# Sequence variants of a 65-residue minibinder against profilin

The target was profilin from Eumetazoa.

Target sequence: MSWQTYVDTNLVGTGNVSKAAIIATGNGALWAKSGDFNLSEEEAGNIAKNISNPSSFQAAGAKVEKEKYIFLRAKEDDGPVVYMKKGESGMCIVKCTQCILVGLYNPPIQPGNCNNVVEKLGEYLRNSGY

Starting binder sequence: DSEEEVVERMARDPDWRRFARALRRGRGSAEEFRRLIRENNMSGVIASIALLRLAPRIAAEEAQQ

Predicted starting complex, target first:
Amino acid sequence: MSWQTYVDTNLVGTGNVSKAAIIATGNGALWAKSGDFNLSEEEAGNIAKNISNPSSFQAAGAKVEKEKYIFLRAKEDDGPVVYMKKGESGMCIVKCTQCILVGLYNPPIQPGNCNNVVEKLGEYLRNSGY
Amino acid sequence: DSEEEVVERMARDPDWRRFARALRRGRGSAEEFRRLIRENNMSGVIASIALLRLAPRIAAEEAQQ
Repeated sequence: MSWQTYVDTNLVGTGNVSKAAIIATGNGALWAKSGDFNLSEEEAGNIAKNISNPSSFQAAGAKVEKEKYIFLRAKEDDGPVVYMKKGESGMCIVKCTQCILVGLYNPPIQPGNCNNVVEKLGEYLRNSGY
Repeated sequence: DSEEEVVERMARDPDWRRFARALRRGRGSAEEFRRLIRENNMSGVIASIALLRLAPRIAAEEAQQ
């Protein structure tokens, strides 16, 4: 299964993730993204730099597509997982071992449905060594 | 229905098995995925999760052939 297929089918294809990307841990190098996701190298790099210390998002938020998302909460178990929002929109960031998943949602998508899909793929990839 | 029951049901479904094989080969389209979800009255979330479990089973079966 290809990285692009995870993004297009397992995430965006569910109808519960508006845009998605998979980026490398450390430097945020792009592994795959949905076609219209304008995630810059700088934005991906900042996510990759900060995800291992989720409290860093609390102070500064994160920018994606040049829009600021504010910190909502984090799960610091295996992962971590970080949830962020921009009004009625938001994103879920899941750290695996070698990669990071970023999933965005917009209305009418329920945030919990997006979060569940991104987190389950993250669990699968981590258990597979990624 | 539990996640396990959904996986077992999909594992017995020729259309889902064919889709899981295509997905493993990098050819599983999101459009076809959505059609299968609609035809089977499934949640896209649950179908996506179950596919993650079904795909390695298909790969293992084909490796034994």

Every structure, contact and binding outcome reported here was computed; none was measured in the laboratory.

## 1. Leu52Phe

The starting design served as the first reference. Leu52, in helix 4 of the binder, packed against Leu121 and Tyr124 of the target, and the replacement put an aromatic ring in its place.

The model suggested that Leu52Phe left affinity for the target far lower than before, so the reference was unchanged. Phe52 could not be placed reliably at the interface. Phenylalanine is also nonpolar, so the bulk of its ring may have been the difficulty rather than any loss of greasy character.

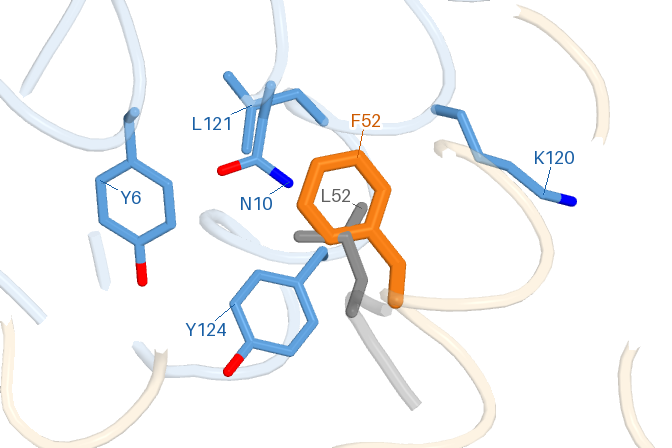
Close-up of Leu52Phe, with the old side chain in gray, the new one in orange and target residues Tyr6, Asn10, Lys120, Leu121 and Tyr124 in blue. The close-ups each come from a single predicted structure, whose polar contacts are dashed; the text counts only contacts that most of the models share.

## 2. Ser48Asn

Ser48, also in helix 4 of the binder, packed against target Asn10, and its side chain hydrogen-bonded to the backbone of that residue. The replacement kept a polar side chain but made it larger.

The bottom line on Ser48Asn was much improved predicted binding, and the variant became the reference. Asn48 hydrogen-bonded to target Asn10 and packed against both Asn10 and Thr14. The larger polar side chain probably helped by adding contact without giving up hydrogen bonding.

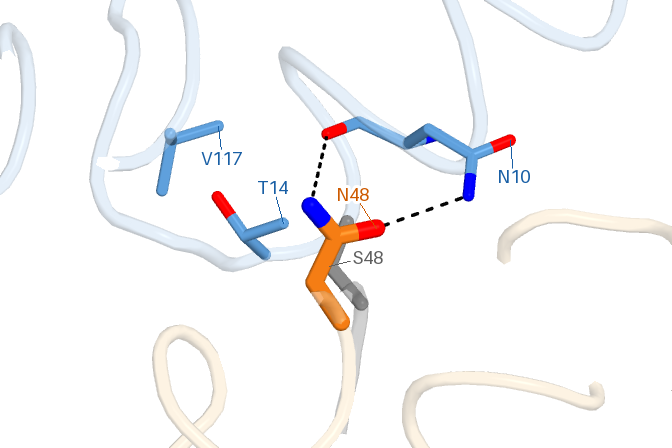
Close-up of Ser48Asn with target residues Asn10, Thr14 and Val117.

## 3. Asn41Arg

Asn41 lay in a loop of the binder and had no lasting contact with the target. The replacement introduced a longer, positively charged side chain.

Computed Asn41Arg against the reference, the outcome was flat for binding, and the replacement was not carried forward. Arg41 also found no stable partner on the target, which probably explains why the added charge and length made so little difference.

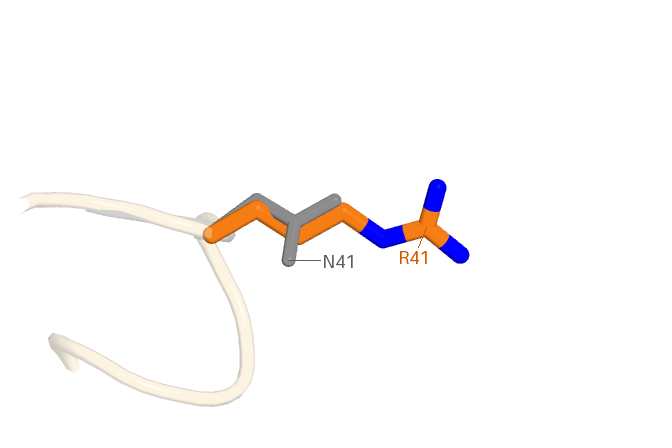
Close-up of Asn41Arg, where no target residue is close enough to be drawn.

## 4. Leu23Val/Phe33Ala/Ile49Lys

This variant changed three binder helices at once. Leu23, in helix 2, packed against target Met1 and Thr9; Phe33, in helix 3, against Thr9, Gly13 and Thr14; and Ile49, in helix 4, against Lys120.

Seemingly, the triple variant's predicted affinity for the target was far lower than that of the reference, which was retained. None of the three new side chains had a trustworthy position. Two nonpolar side chains had been trimmed, and a positive charge had been set beside the target's own Lys120. Any of these changes could have contributed, and the variant cannot separate them.

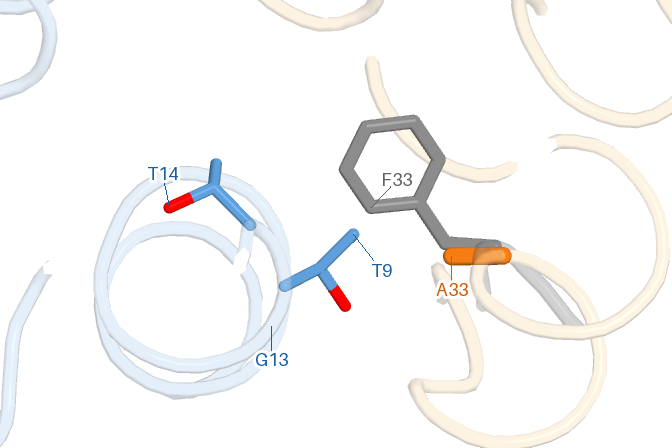
Close-up of Phe33Ala, the variant laid onto the earlier design's pose, with target residues Thr9, Gly13 and Thr14.

## 5. Leu23His/Phe33Asn/Leu52Met

Leu23 and Phe33 were replaced again, this time with polar residues, while Leu52 gave way to another nonpolar one. In the reference, Leu52 packed against target Lys120, Leu121 and Tyr124; Leu23 and Phe33 had the contacts described above.

Leu23His/Phe33Asn/Leu52Met was predicted to weaken binding to the target greatly, and the reference stood. The model did not settle on a position for any of the new residues. Polar groups in place of nonpolar packing at 23 and 33 may have been costly, but the share of each replacement remained unknown.

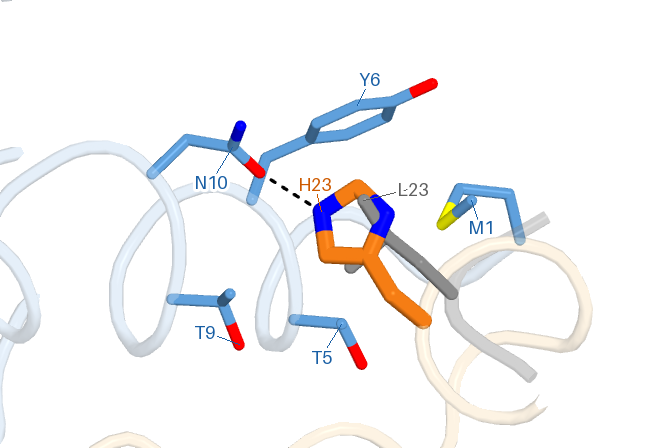
Close-up of Leu23His with target residues Met1, Thr5, Tyr6, Thr9 and Asn10.

## 6. Arg27Glu

Arg27 sat in the loop between helices 2 and 3 of the binder, without a stable contact to the target. The replacement reversed its charge.

After Arg27Glu, the binder was predicted to hold on to the target about as tightly as the reference did, and the replacement was not kept. Glu27 likewise had no lasting contact, so the reversed charge probably lay too far from the target to matter.

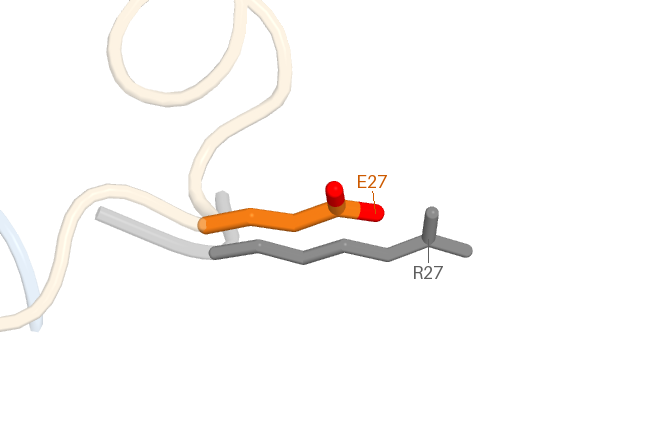
Close-up of Arg27Glu, where no target residue is close enough to be drawn.

## 7. Phe19Tyr/Arg24Ala/Leu52Gln

Two of these positions were in helix 2 of the binder: Phe19 packed against target Thr9, and Arg24 formed a hydrogen bond, backbone to backbone, with Met1. The third, Leu52 in helix 4, packed against Lys120, Leu121 and Tyr124.

The model suggested that the three replacements together left affinity for the target far lower than before, and the reference was unchanged. No reliable position emerged for Tyr19, Ala24 or Gln52. Placing a polar side chain at position 52 may have been part of the problem, though the combination does not isolate it.

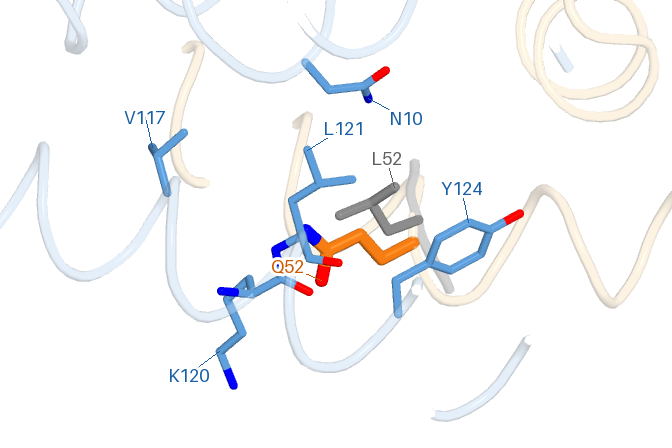
Close-up of Leu52Gln, the variant laid onto the earlier design's pose, with target residues Asn10, Val117, Lys120, Leu121 and Tyr124.

## 8. Val45His

Val45, near the start of helix 4 in the binder, packed against target Asn16, Asn113, Asn116 and Val117. The replacement was a larger, polar ring.

The bottom line on Val45His was much poorer predicted binding, and valine was retained. His45 had no dependable placement. With only this position altered, the loss can be assigned to the replacement; the likely reason is that a compact nonpolar side chain suited the site better than a bulkier polar one.

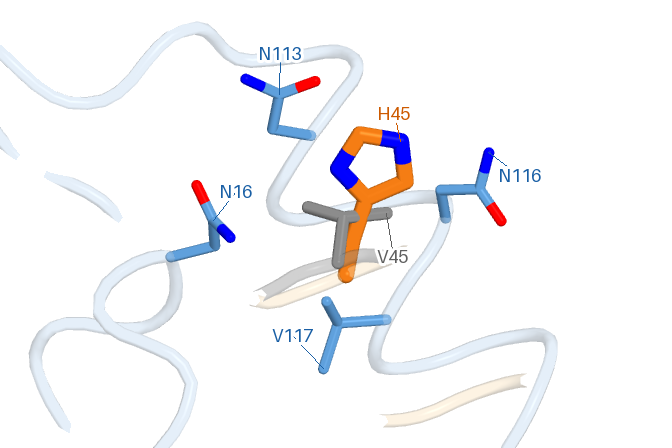
Close-up of Val45His with target residues Asn16, Asn113, Asn116 and Val117.

## 9. Arg25Trp/Gly28Ser/Ala30Gln

These replacements ran from the end of helix 2 to the start of helix 3 in the binder. Arg25 had only marginal contact with target Met1, while Gly28 and Ala30 each made a hydrogen bond to Thr9 through the backbone.

Computed against the reference, the outcome of this triple variant was strongly negative for binding, and none of its replacements was kept. Gln30 gained a side-chain hydrogen bond to the backbone of target Asp8 and packed against Asp8 and Gly13. Trp25, however, had no stable contact, and Ser28 only grazed Thr5 and Thr9. Elsewhere, Leu23 lost Met1 and Val45 lost Asn116. The new contacts of Gln30 apparently did not make up for these losses, whichever replacement caused them.

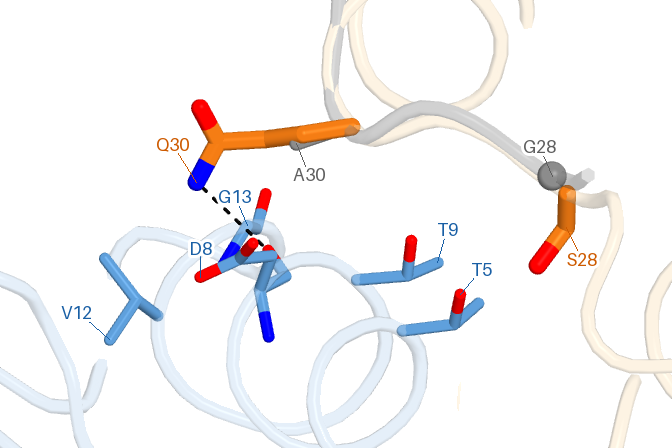
Close-up of Ala30Gln and Gly28Ser with target residues Thr5, Asp8, Thr9, Val12 and Gly13.

## 10. Leu23Thr

Here Leu23 of binder helix 2, which packed against target Met1 and Thr9, was replaced on its own by a smaller, more polar residue.

Seemingly, the Leu23Thr variant's predicted affinity for the target was far lower than that of the reference, which kept its leucine. Thr23 made only slight contact with Met1, Thr5 and Asn10. The smaller side chain probably offered too little surface for packing.

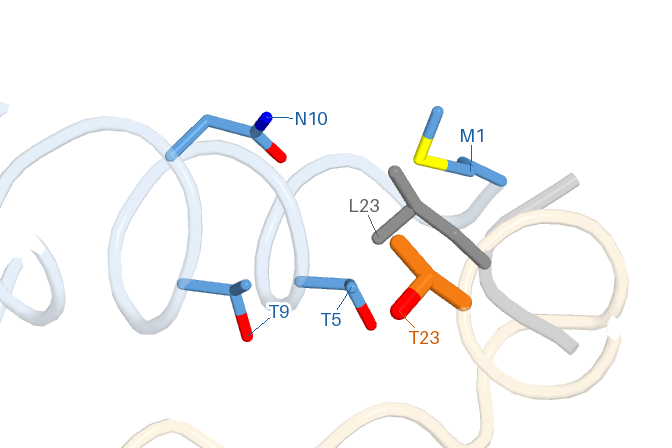
Close-up of Leu23Thr with target residues Met1, Thr5, Thr9 and Asn10.

## 11. Gly26Thr

Gly26, in the loop after helix 2 of the binder, hydrogen-bonded to target Thr5 through its backbone. The replacement added a side chain where there had been none.

Gly26Thr was predicted to weaken binding to the target greatly, and glycine stayed in the reference. Thr26 could not be positioned with any certainty. The added bulk may have disturbed the close backbone contact.

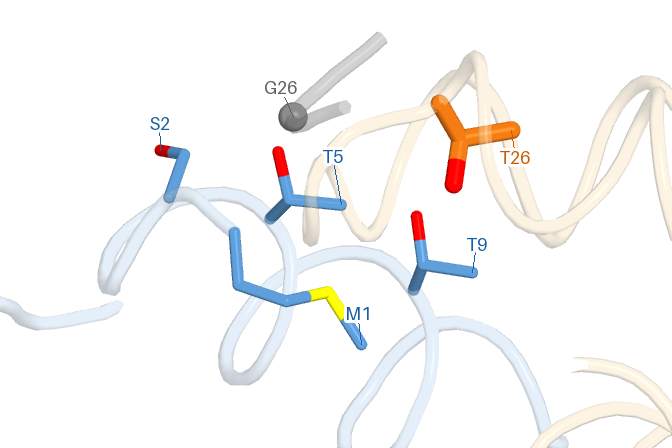
Close-up of Gly26Thr, the variant laid onto the earlier design's pose, with target residues Met1, Ser2, Thr5 and Thr9.

## 12. Leu52His

Leu52 of binder helix 4, in contact with target Lys120, Leu121 and Tyr124, was replaced alone by a polar ring.

After Leu52His, the binder was predicted to hold on to the target far more loosely than the reference did, so leucine remained. The model left the position of His52 unresolved. Loss of a flexible, nonpolar side chain next to Leu121 and Tyr124 is a likely reason.

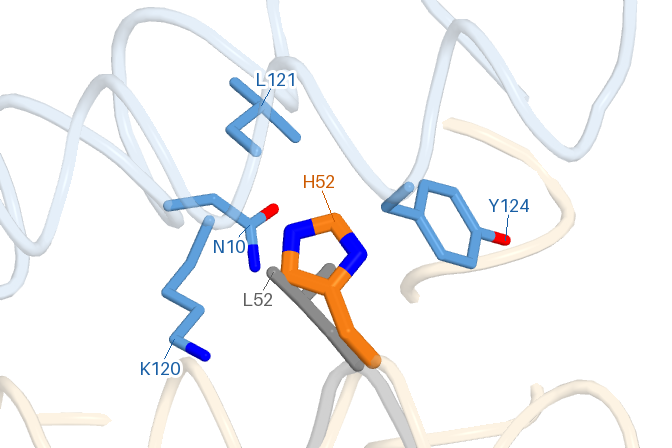
Close-up of Leu52His, the variant laid onto the earlier design's pose, with target residues Asn10, Lys120, Leu121 and Tyr124.

## 13. Leu23Tyr/Gly28Ala/Ile49Val

Leu23 packed against target Met1 and Thr9, Gly28 made a backbone hydrogen bond to Thr9, and Ile49 packed against Lys120. The replacements were an aromatic residue with a hydroxyl group, a small nonpolar residue and a slightly shorter nonpolar one.

The model suggested that the three replacements together left affinity for the target higher than before, and all three entered the reference. Tyr23 packed against Met1, Thr5, Thr9 and Asn10 and hydrogen-bonded to Asn10. Val49 kept its contact with Lys120, but Ala28 only skimmed Thr5 and Thr9. The backbone hydrogen bond from Ala30 to Thr9 and the packing of Val45 on Asn16 were also lost. The broader contacts of Tyr23 may have outweighed these losses, although the gain belongs to the combination.

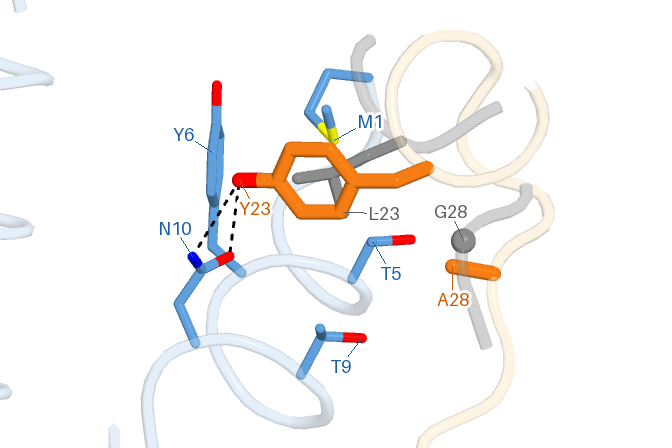
Close-up of Leu23Tyr and Gly28Ala with target residues Met1, Thr5, Tyr6, Thr9 and Asn10.

## 14. Tyr23Trp

Tyr23, newly part of binder helix 2, packed against target Met1, Thr5, Thr9 and Asn10 and hydrogen-bonded to Asn10. The replacement was a larger aromatic residue that can also form hydrogen bonds.

The bottom line on Tyr23Trp was improved predicted binding, and tryptophan was carried forward. Trp23 kept the hydrogen bond to Asn10 and its packing on Thr9 and Asn10. It gave up Met1 and Thr5 but gained Tyr6 and Tyr124. Its larger ring system was probably better suited to packing beside these two aromatic target residues.

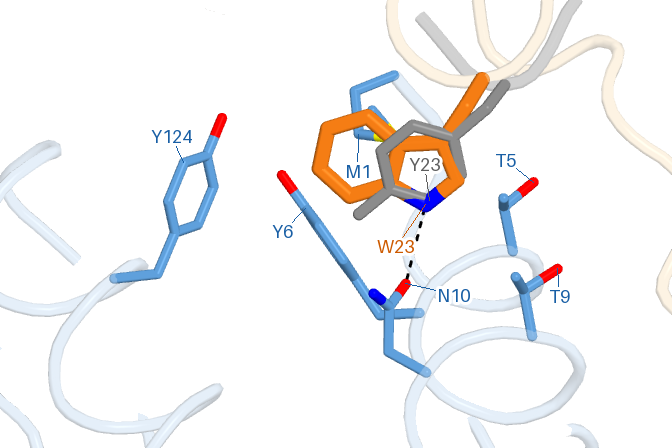
Close-up of Tyr23Trp with target residues Met1, Thr5, Tyr6, Thr9, Asn10 and Tyr124.

## 15. Trp23Ile

Trp23 packed against target Tyr6, Thr9, Asn10 and Tyr124, with a hydrogen bond to Asn10. The replacement was nonpolar but smaller and not aromatic.

Computed Trp23Ile against the reference, the outcome was strongly negative for binding, and tryptophan was retained. Ile23 had no well-defined place at the interface. Its side chain offers neither an aromatic surface nor a hydrogen-bonding group, which is the probable reason for the loss.

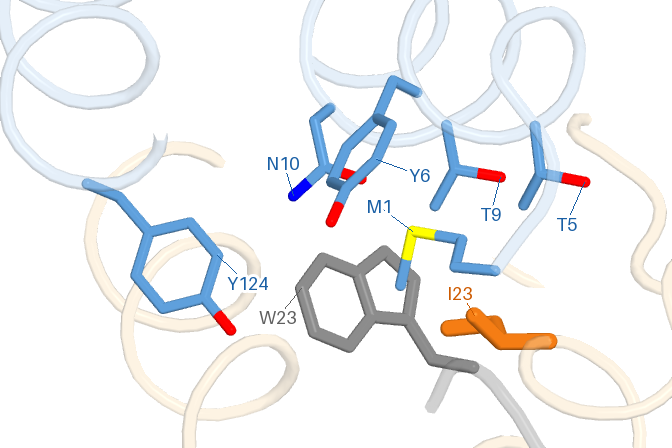
Close-up of Trp23Ile with target residues Met1, Thr5, Tyr6, Thr9, Asn10 and Tyr124.

## 16. Arg24Gln/Phe33Leu/Asn48Asp

Arg24, in binder helix 2, shared a backbone-to-backbone hydrogen bond with target Met1. Phe33, in helix 3, packed against Thr9, Gly13 and Thr14. Asn48, in helix 4, packed against Asn10 and Thr14 and hydrogen-bonded to Asn10.

Seemingly, this variant's predicted affinity for the target was far lower than that of the reference, which did not change. Gln24 had only faint contact with Met1, Leu33 kept Thr9 alone, and Asp48 kept its hydrogen bond to Asn10 but lost Thr14. Contacts from Ala30 to Asp8 and from Arg34 to Gly13 disappeared as well. The smaller, non-aromatic side chain at position 33 may have contributed, but the three effects cannot be told apart.

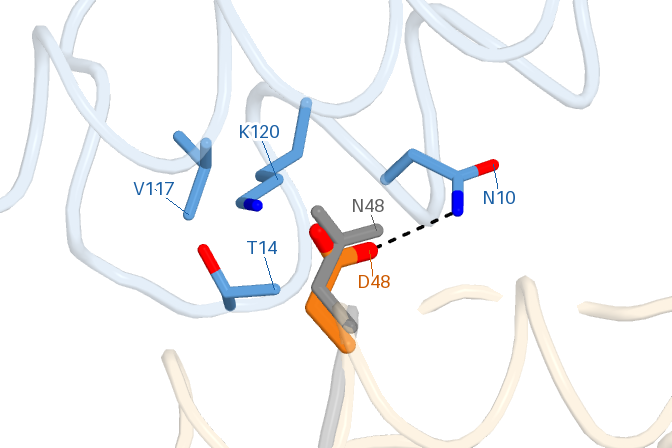
Close-up of Asn48Asp with target residues Asn10, Thr14, Val117 and Lys120.

## 17. Trp23Phe

Trp23, with its packing on target Tyr6, Thr9, Asn10 and Tyr124 and its hydrogen bond to Asn10, was replaced by a smaller aromatic residue.

Trp23Phe was predicted to weaken binding to the target, though less drastically than Trp23Ile, and tryptophan stayed. Phe23 packed against Thr5, Tyr6 and Asn10, while binder Pro56 gained a contact with Tyr124. The hydrogen bond to Asn10 was gone, and its absence, since phenylalanine has no polar side-chain group, is a plausible reason for the loss.

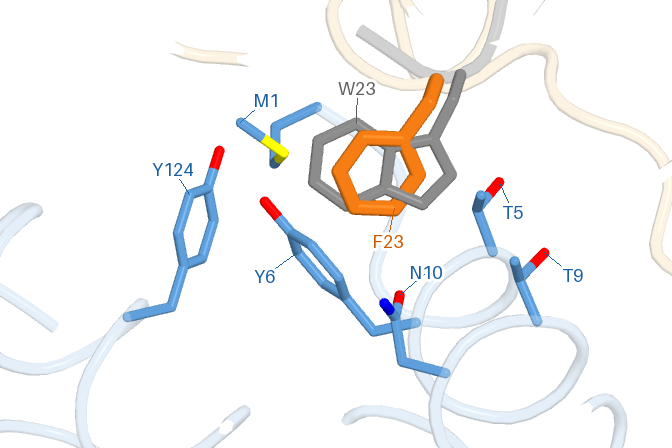
Close-up of Trp23Phe with target residues Met1, Thr5, Tyr6, Thr9, Asn10 and Tyr124.

## 18. Asn48Leu

Asn48 of binder helix 4, which packed against target Asn10 and Thr14 and hydrogen-bonded to Asn10, was replaced by a nonpolar residue.

After Asn48Leu, the binder was predicted to hold on to the target more loosely than the reference did, and asparagine was kept. Leu48 packed against Asn10 and Val117 but lost the hydrogen bond. Ala30 gained a backbone hydrogen bond to Thr9, Ile37 reached Thr14 and Val45 reached Val117, whereas Trp23 lost Thr9 and Leu52 lost Lys120 and Leu121. A nonpolar side chain could not satisfy the polar Asn10, which probably outweighed the added packing.

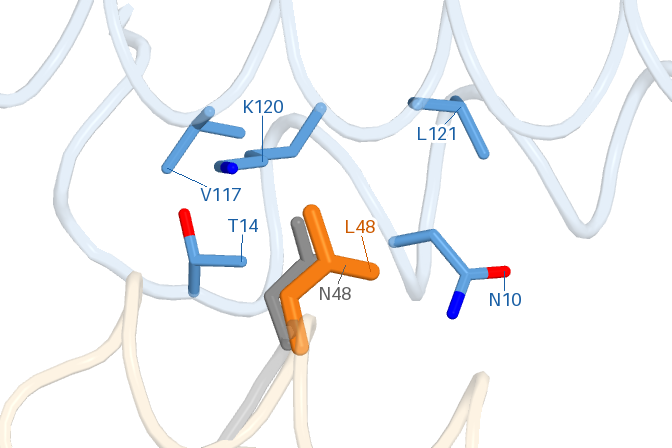
Close-up of Asn48Leu with target residues Asn10, Thr14, Val117, Lys120 and Leu121.

## Final design

The overall best was the Tyr23Trp variant. It differed from the starting design by Leu23Trp, Gly28Ala, Ser48Asn and Ile49Val, and its predicted binding was far better.

Final binder sequence: DSEEEVVERMARDPDWRRFARAWRRGRASAEEFRRLIRENNMSGVIANVALLRLAPRIAAEEAQQ

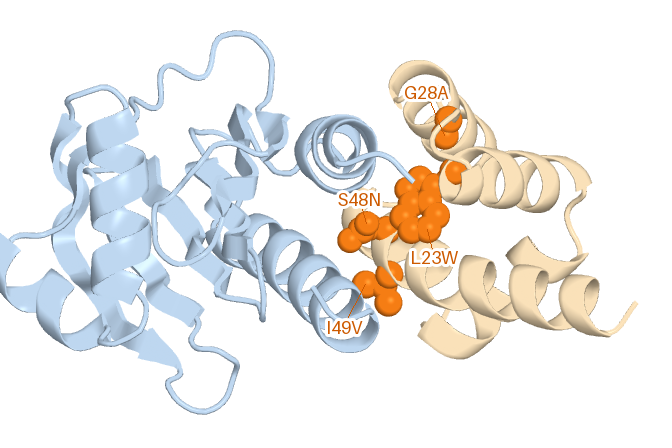
The whole final complex, with the target in pale blue, the binder in pale orange and the side chains that differ from the start as orange spheres.

## What this target favored in a binder

The predictions favored a large aromatic residue that can hydrogen-bond at binder position 23, facing target Tyr6, Thr9, Asn10 and Tyr124. Tryptophan surpassed tyrosine, phenylalanine and isoleucine in single replacements. Threonine was much poorer than the original leucine, so small side chains are best avoided there. Valine and histidine appeared only in losing combinations.

At position 48, a neutral polar side chain that reaches target Asn10 and Thr14 was favored. Asparagine was better than serine or leucine; aspartate was tried only alongside other replacements, so its own effect is uncertain.

Position 52 favored leucine against Lys120, Leu121 and Tyr124. Phenylalanine and histidine each caused a large predicted loss alone, while methionine and glutamine were tested only in combinations. Position 45 favored compact, nonpolar valine over histidine near Asn113 and Asn116. Glycine was favored over threonine at position 26.

Other positions call for more caution. Phe33, which packed on Thr9, Gly13 and Thr14, seems worth keeping, but alanine, asparagine and leucine were never tested there alone. The same doubt applies to Phe19 and Arg24. At position 49, valine belonged to a winning combination and lysine to a losing one, which fits a preference for a nonpolar side chain beside Lys120 without proving it. Position 28 tolerated alanine within a winning combination, while serine occurred in a losing one. Single replacements at Asn41 and Arg27, both away from the target, had little predicted effect, so effort is better spent on the positions in contact.